A nanobody against sigma-70 region 4

The site posed a problem of mixed chemistry: a largely helical surface where aliphatic and aromatic side chains lay among charged and polar ones. A binder had to cover the greasy parts without stranding polar groups away from water. The target was region 4 of sigma-70, a bacterial transcription initiation factor, from Ruminococcus.

Target sequence: MDTGIPDTSRSASCDDKIISALINEFLDTLTQNKCDMFVKRYWYGESIEQIAKEMGFTNSKVKTTLHRTREGLRKFLEKKGVSP

Starting nanobody: QVQLQESGGGLVQAGGSLRLSCAASGTLKSVYEKGWYRQAPGKERELVASISRFGTTKYADSVKGRFTISRDNAKNTVYLQMNSLKPEDTAVYYCAVRRLDGVGPTYEPAYWGQGTQVTVSS

Predicted structure:
């Protein structure tokens, strides 16, 4: 079950630092709105409704954007040799 | 690659004011927090003030009510307004950026400026 922050939350192994750097690299590829939305959801724990209200989007738009961004991250990590 | 450039330091009499600026070049989309740190001679570097990606501020107890951190996202710049300066505020002031990582925000900033000297005379 997805509990917000990906289960990559782990103590300071070399693999953890590599994965964290890759996630940061991925975030740098996103548009500002997509990045802000993703960070609000997964680092700040905001609900879909709260994000929609704060950023001026519909709940549906937020859900769709977050889903597509998660898929983008998954593909990015797979291309870099990391399996989620 | 991100570079940080501080400005606004100098010599000022006690009770005076200074405004520090920190302009960032490069891409900072993964920023978690921007902050000002200071280091007096022979002392460890300490956090003075920080502002999160979404505007939440935090201050060291020693500067609360005297210093104000703010930002201009369009200019990719963060500011530190320092009022009612005291001789104990004398230090090199550094701008720094903490990045997101996949396990959460790190304690150590990823990027640092070169520093700007603030000297408060009695």
């Amino acid at each position: 079950m997805d509990t917000g922050i990906p289960d990559t939350s782990r103590s300071a192994s070399c693999d953890d630092k590599i994965i964290s750097a890759l996630i940061n690299e991925f975030l740098d590829t996103l548009t500002q709105n997509k990045c802000d939305m993703f960070v609000k959801r997964y680092w700040y724990g905001e609900s879909i409704e709260q994000i929609a209200k704060e950023m001026g989007f519909t709940n549906s738009k937020v859900k769709t954007t977050l889903h597509r961004t998660r898929e983008g991250l998954r593909k990015f990590l797979e291309k870099k040799g990391v399996s989620p | 690659q991100v570079q940080l450039q501080e400005s606004g330091g100098g010599l000022v009499q006690a009770g005076g004011s200074l405004r520090l600026s920190c302009a960032a070049s490069g891409t900072l989309k993964s920023v978690y927090e921007k902050g000002w740190y200071r280091q007096a001679p022979g002392k460890e570097r300490e956090l003075v003030a920080s502002i999160s990606r979404f505007g939440t501020t935090k201050y060291a107890d020693s500067v609360k009510g005297r210093f104000t951190i703010s930002r201009d996202n369009a200019k990719n710049t963060v500011y530190l307004q320092m009022n009612s300066l005291k001789p104990e505020d004398t230090a090199v002031y550094y701008c720094a950026v903490r990045r997101l990582d996949g396990v959460g925000p790190t304690y150590e900033p990823a990027y640092w400026g070169q520093g700007t000297q603030v000297t408060v005379s009695s």

All structures and binding changes here were predicted by computation, not observed. Numbering runs sequentially along each chain rather than following an antibody scheme. Mutations always refer to the nanobody, whose binding loops are CDR1, CDR2 and CDR3. Each step was compared with the working design, the best so far.

Step 1. S52D/L100I added an acid to CDR2 and reshaped a CDR3 leucine. The starting nanobody had no reliable placement on the target, so neither old residue had assignable contacts. Predicted binding held about level. The variant's placement was also uncertain, and it was set aside.

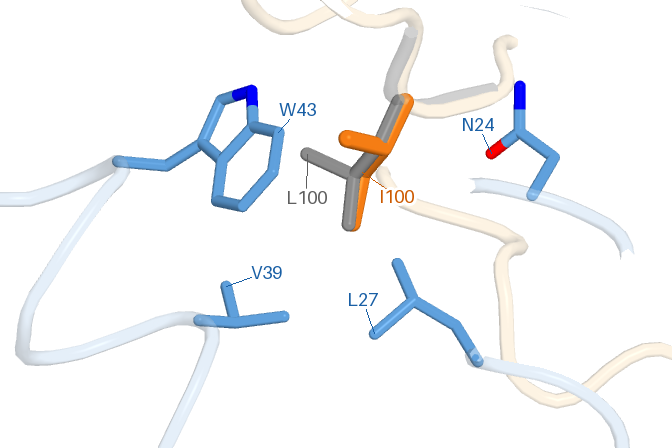
L100I near target Asn24, Leu27, Val39 and Trp43, with the old side chain gray, the new one orange and target residues blue. Each close-up shows one of several predicted models, with close polar atoms joined by dashes; the text follows the consensus of the predictions, so the two can differ.

Step 2. K29R/F54Y exchanged one base for another in CDR1 and added a hydroxyl in CDR2, at positions with no known partners. With these installed, the nanobody was predicted to be an inferior binder. No trustworthy complex emerged to explain why.

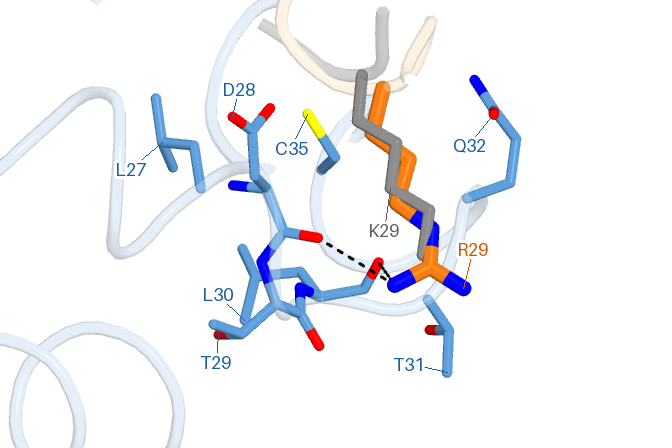
K29R beside the target stretch from Leu27 to Gln32, and Cys35.

Step 3. R53F/G104Y put aromatic rings in place of a CDR2 arginine and a CDR3 glycine, neither with established contacts. Modelled binding was diminished. The docking stayed uncertain, so neither ring could be blamed.

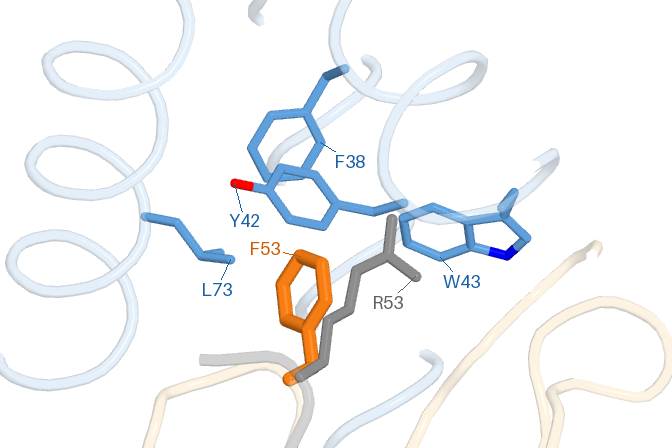
R53F near target Phe38, Tyr42, Trp43 and Leu73, with the old binder laid onto the new pose.

Step 4. S30N/F54L/D101S altered one residue in each loop, again with no contacts to go on. The computed complex appeared less stable than the working design's. It too lacked a dependable geometry, and the starting sequence stood.

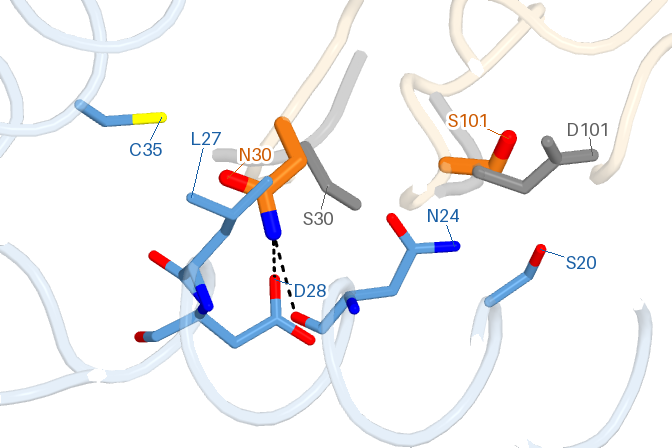
S30N and D101S with target Ser20, Asn24, Leu27, Asp28 and Cys35.

Step 5. K29R/G102W changed a CDR1 lysine and a CDR3 glycine, both without defined partners. The computed verdict was beneficial, and the pair was kept. A credible complex now appeared. Trp102 lay against target Ser20, Ile23, Leu27, Phe38, Val39, Tyr42 and Trp43, hydrogen bonding to Asn24 and, through its backbone, Ser20. Arg29 touched target Leu27, Asp28 and Cys35, with hydrogen bonds to Asp28 and the Leu30 backbone. The large indole plausibly anchored the loop in a hydrophobic patch, though the mutations were not separated.

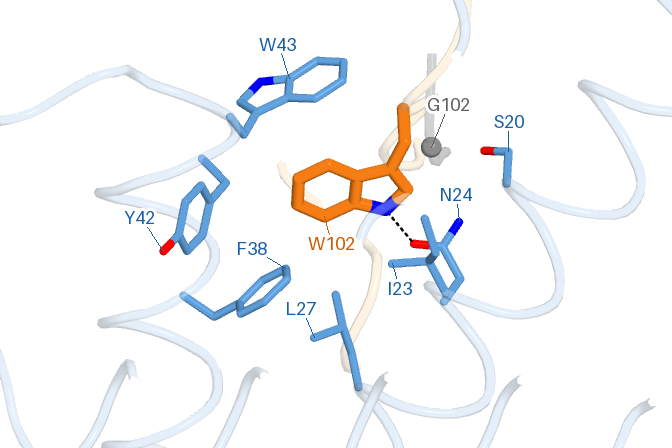
G102W among target Ser20, Ile23, Asn24, Leu27, Phe38, Tyr42 and Trp43.

Step 6. R53Y/T106I replaced CDR2's Arg53, which formed a salt bridge with target Asp36 and touched Val39, and CDR3's Thr106, which had no lasting contact. Predicted binding barely moved, and the working design stayed. Tyr53 hydrogen bonded to Asp36 and still met Val39, while Ile106 remained free. A neutral donor could apparently stand in for the charge.

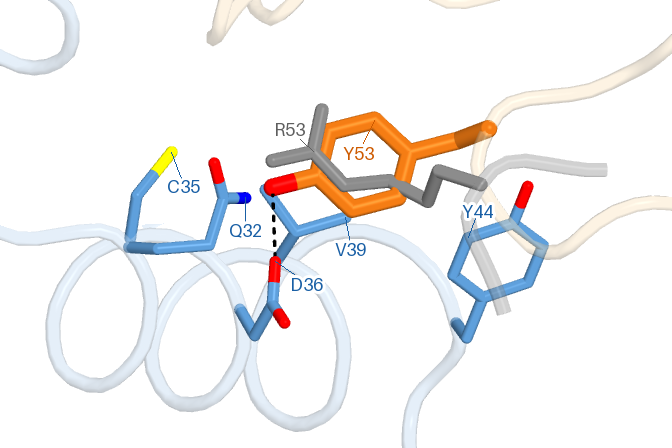
R53Y with target Gln32, Cys35, Asp36, Val39 and Tyr44.

Step 7. Y32K/T106G changed CDR1's Tyr32, which rested on target Trp43, and the unengaged Thr106. This gave a superior predicted binder, which became the working design. Lys32 still rested on Trp43, and Gly106 made no steady contact. Elsewhere, Ser30 gained hydrogen bonds to target Asp28, and Arg99 reached target Asn24. The benefit may have come from the loops settling differently.

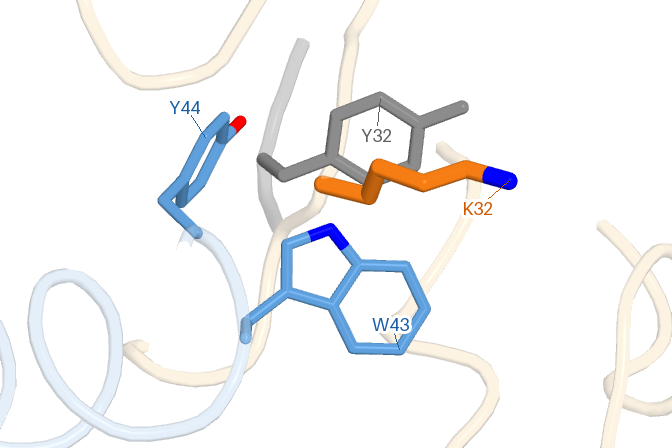
Y32K beside target Trp43 and Tyr44.

Step 8. F54H/V103L replaced Phe54, which covered target Asp36, Val39, Lys40 and Tyr44, and CDR3's Val103, which touched target Asp16 and Ser20. Modelled binding was weakened. His54 retained only Tyr44, Leu103 shifted to Asp16 and Ile19, and Ser30 lost its side-chain bond to Asp28. The smaller, more polar ring probably covered its patch less well.

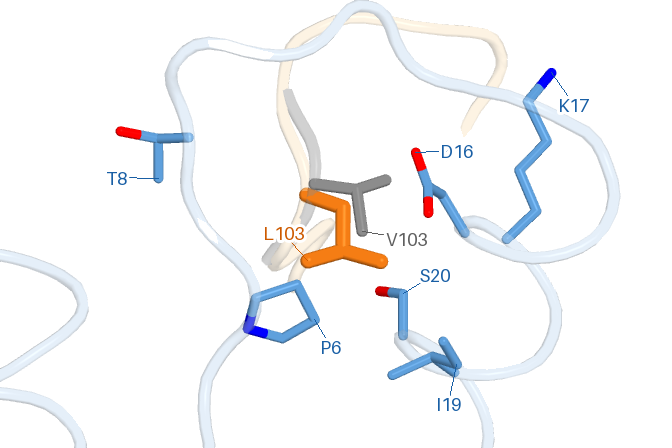
V103L with target Pro6, Thr8, Asp16, Lys17, Ile19 and Ser20.

Step 9. K34R/W102F changed Lys34, a CDR1 residue with no steady partner, and Trp102, which sat in the hydrophobic patch and bonded to target Asn24. The predicted complex appeared far less stable and could no longer be placed reliably. Phenylalanine is smaller and lacks the indole NH, a likely cause, although Arg34 may have contributed.

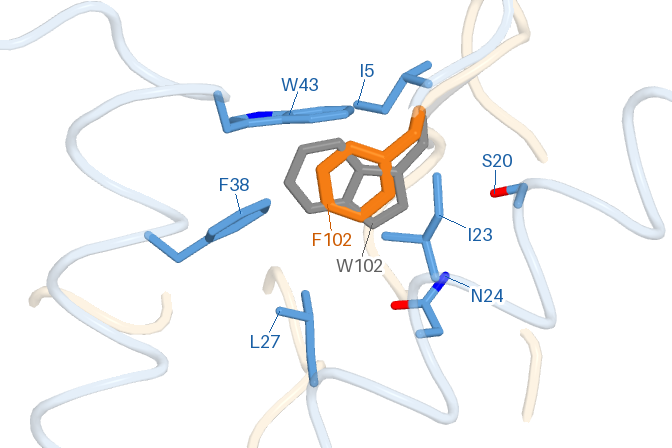
W102F with target Ile5, Ser20, Ile23, Asn24, Leu27, Phe38 and Trp43.

Step 10. W102F/V103F/Y107S replaced that tryptophan, the valine on target Asp16 and Ser20, and CDR3's Tyr107, which touched target Ala12 and Lys17. The modelled effect was detrimental. Phe102 lost the Asn24 bond and its packing against Ser20, Phe38 and Tyr42, while Ser107 disengaged. Phe103 spread onto target Ile19 and Ile23, but neighboring bulk apparently could not make up the losses.

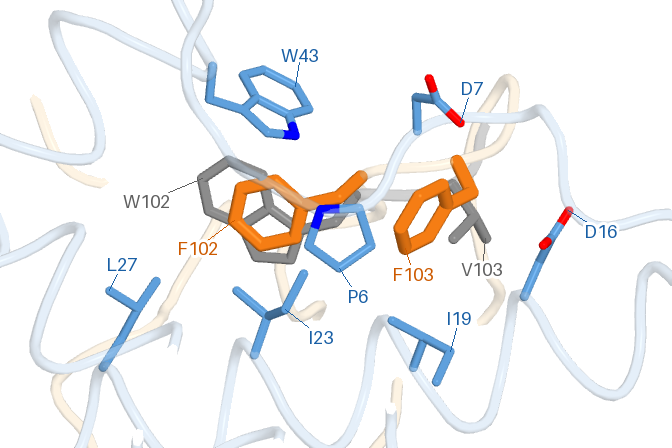
W102F and V103F with target Pro6, Asp16, Ile19, Ile23, Leu27 and Trp43.

Step 11. S52A removed the hydroxyl from a CDR2 serine that had no persistent target contact. Predicted binding improved, and the mutation was carried forward. Ala52 made no steady contact either, and Glu108 lost a hydrogen bond to the target Ala21 backbone. The gain belonged to this mutation alone, but the contacts did not explain it.

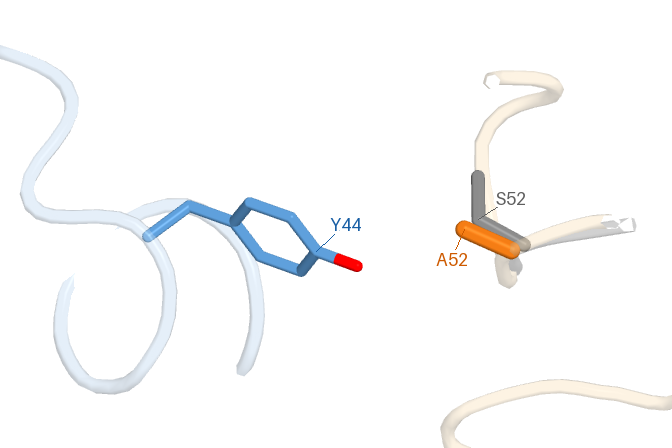
S52A near target Tyr44.

Step 12. E33D/R99K/V103G changed CDR1's unengaged Glu33, CDR3's Arg99, then salt-bridged to target Asp28, and Val103, then touching target Pro6, Asp16 and Ser20. The nanobody was predicted to bind better, and all three were kept. Asp33 and Gly103 had no steady partners, and Lys99 only grazed target Asn24. Arg29, however, gained packing on Asp28 and Gln32 and a hydrogen bond to Gln32. Smaller side chains may have let CDR1 seat more closely.

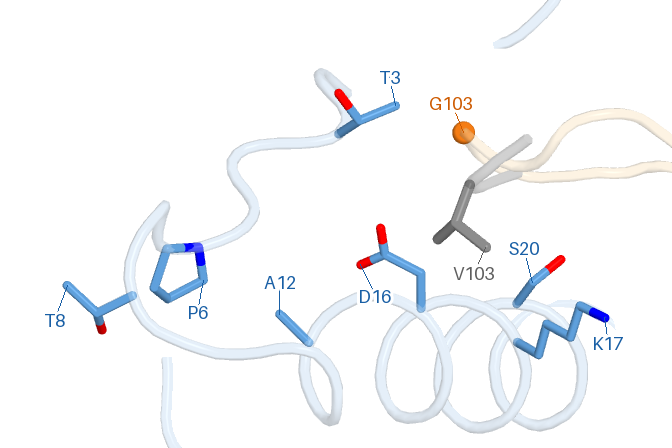
V103G with target Thr3, Pro6, Thr8, Ala12, Asp16, Lys17 and Ser20.

Step 13. F54L/Y107A removed the Phe54 ring from target Asp36, Val39, Lys40 and Tyr44, along with Tyr107, by then hydrogen bonded to target Ser20. Computed binding was reduced, and both were discarded. Leu54 reached only Tyr44, and Ala107 had no steady partner, although Lys99 gained a salt bridge to target Asp28. Since histidine had shrunk the footprint similarly, position 54 seemed to need both breadth and hydrophobicity.

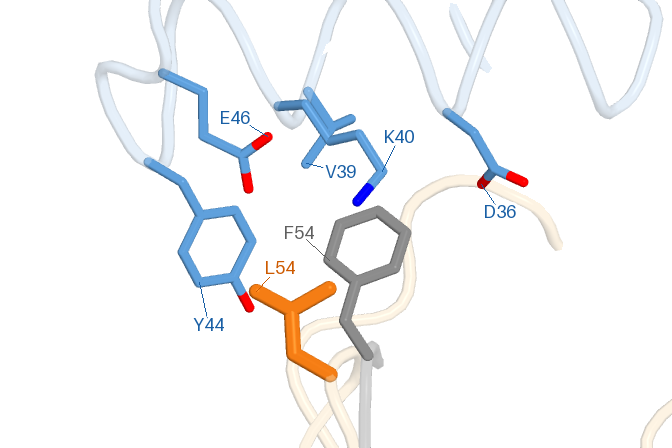
F54L with target Asp36, Val39, Lys40, Tyr44 and Glu46.

Step 14. K32M/A52W/F54I changed Lys32 on target Trp43, Ala52 at the fringe of target Tyr44, and the broadly packed Phe54. The modelled complex appeared much less stable. Met32 kept Trp43, Trp52 merely brushed it, and Ile54 held only Tyr44. Losing the ring probably hurt again, and the bulk at 52 or the lost charge at 32 may have added to the cost.

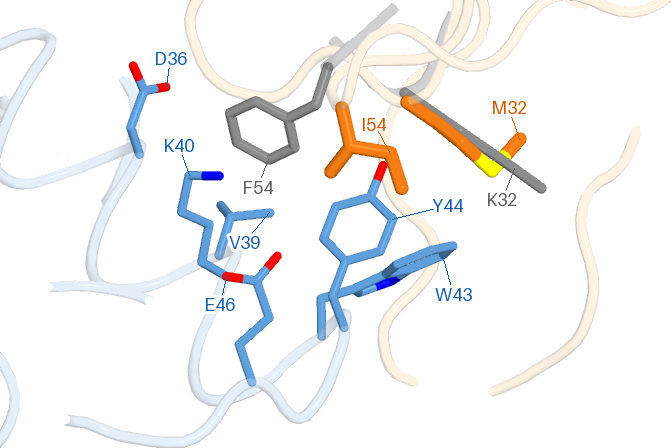
F54I and K32M with target Asp36, Val39, Lys40, Trp43, Tyr44 and Glu46.

Step 15. K58N/W102F replaced CDR2's Lys58, which had no steady partner, and Trp102 in its hydrophobic patch. The computed verdict was strongly detrimental. Asn58 stayed clear of the target. Phe102 kept much of the packing but lost target Val39 and the Asn24 bond, while Ser30 lost its bonds to target Asp28. Every variant carrying W102F had fared worse, which implicated the indole without isolating it.

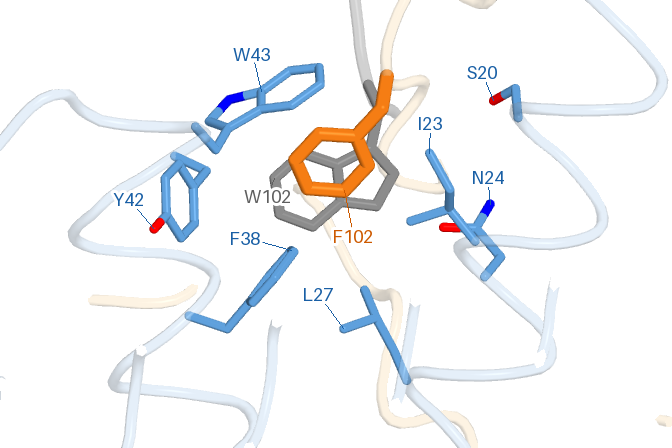
W102F with target Ser20, Ile23, Asn24, Leu27, Phe38, Tyr42 and Trp43.

Step 16. K34M/P105S removed a CDR1 charge and a CDR3 proline, neither in steady contact with the target. Predicted binding strengthened, and both were adopted. The new residues made no lasting contacts, though the nanobody's Thr27 now touched target Asp28. An indirect effect on loop shape was possible, but the contacts explained little.

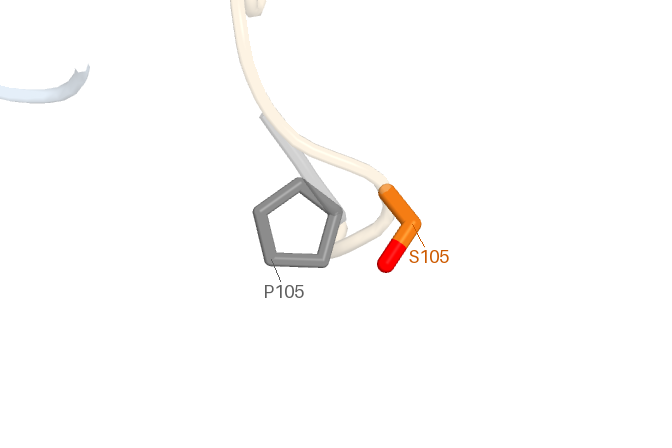
P105S, with no target residue close enough to be drawn.

Step 17. R29Y/S30N/R53K replaced Arg29, bonded to target Asp28, Leu30 and Gln32; Ser30, bonded to Asp28; and Arg53, paired with target Asp36. The result was a poorer predicted binder. Lys53 preserved the salt bridge, and Asn30 kept a side-chain bond to Asp28. Tyr29 held the Leu30 backbone but lost the Asp28 and Gln32 bonds, and Lys32 left target Trp43. A thinner CDR1 hydrogen-bond network was a plausible cause.

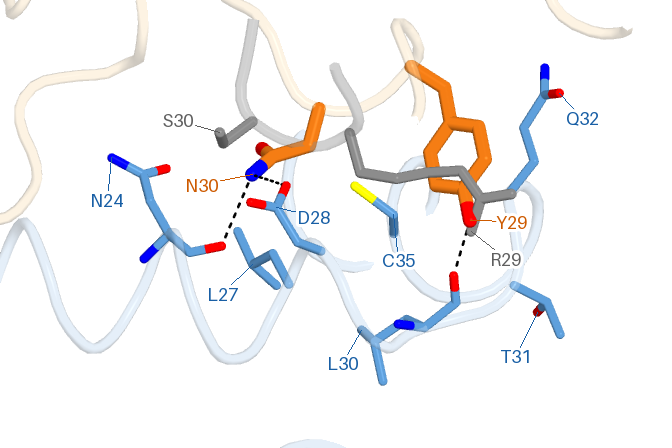
R29Y and S30N with target Asn24, Leu27, Asp28, Leu30, Thr31, Gln32 and Cys35.

The best design came from step 16 and carried K29R/Y32K/E33D/K34M/S52A/R99K/G102W/V103G/P105S/T106G. It was predicted to bind far better than the start, with a confidently modelled interface.

Final nanobody: QVQLQESGGGLVQAGGSLRLSCAASGTLRSVKDMGWYRQAPGKERELVASIARFGTTKYADSVKGRFTISRDNAKNTVYLQMNSLKPEDTAVYYCAVRKLDWGGSGYEPAYWGQGTQVTVSS

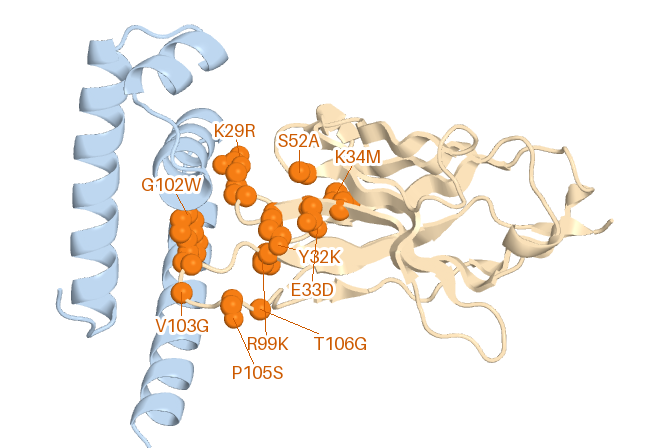
The final complex, with the target pale blue, the binder pale orange and side chains that differ from the start as orange spheres.

For this target, the predictions favored tryptophan at binder position 102, covering the patch around target Ile23, Leu27, Phe38, Tyr42 and Trp43 while bonding to Asn24. Beside it, Leu100 packed on target Val39 and Trp43, and the backbones of Leu100 and Asp101 bonded to Asn24 and Trp43, respectively. They favored phenylalanine at 54 across target Val39, Lys40 and Tyr44, and a cation or hydrogen-bond donor at 53 facing target Asp36. In CDR1, they favored Arg29 and Ser30 bonding around target Asp28 to Gln32, with Lys32 against Trp43. Small residues suited 52, 103 and 106. The changes to avoid were shrinking Trp102, replacing Phe54 with histidine or an aliphatic residue, and disrupting the CDR1 hydrogen bonds, though these preferences all rested on mutations made in combination.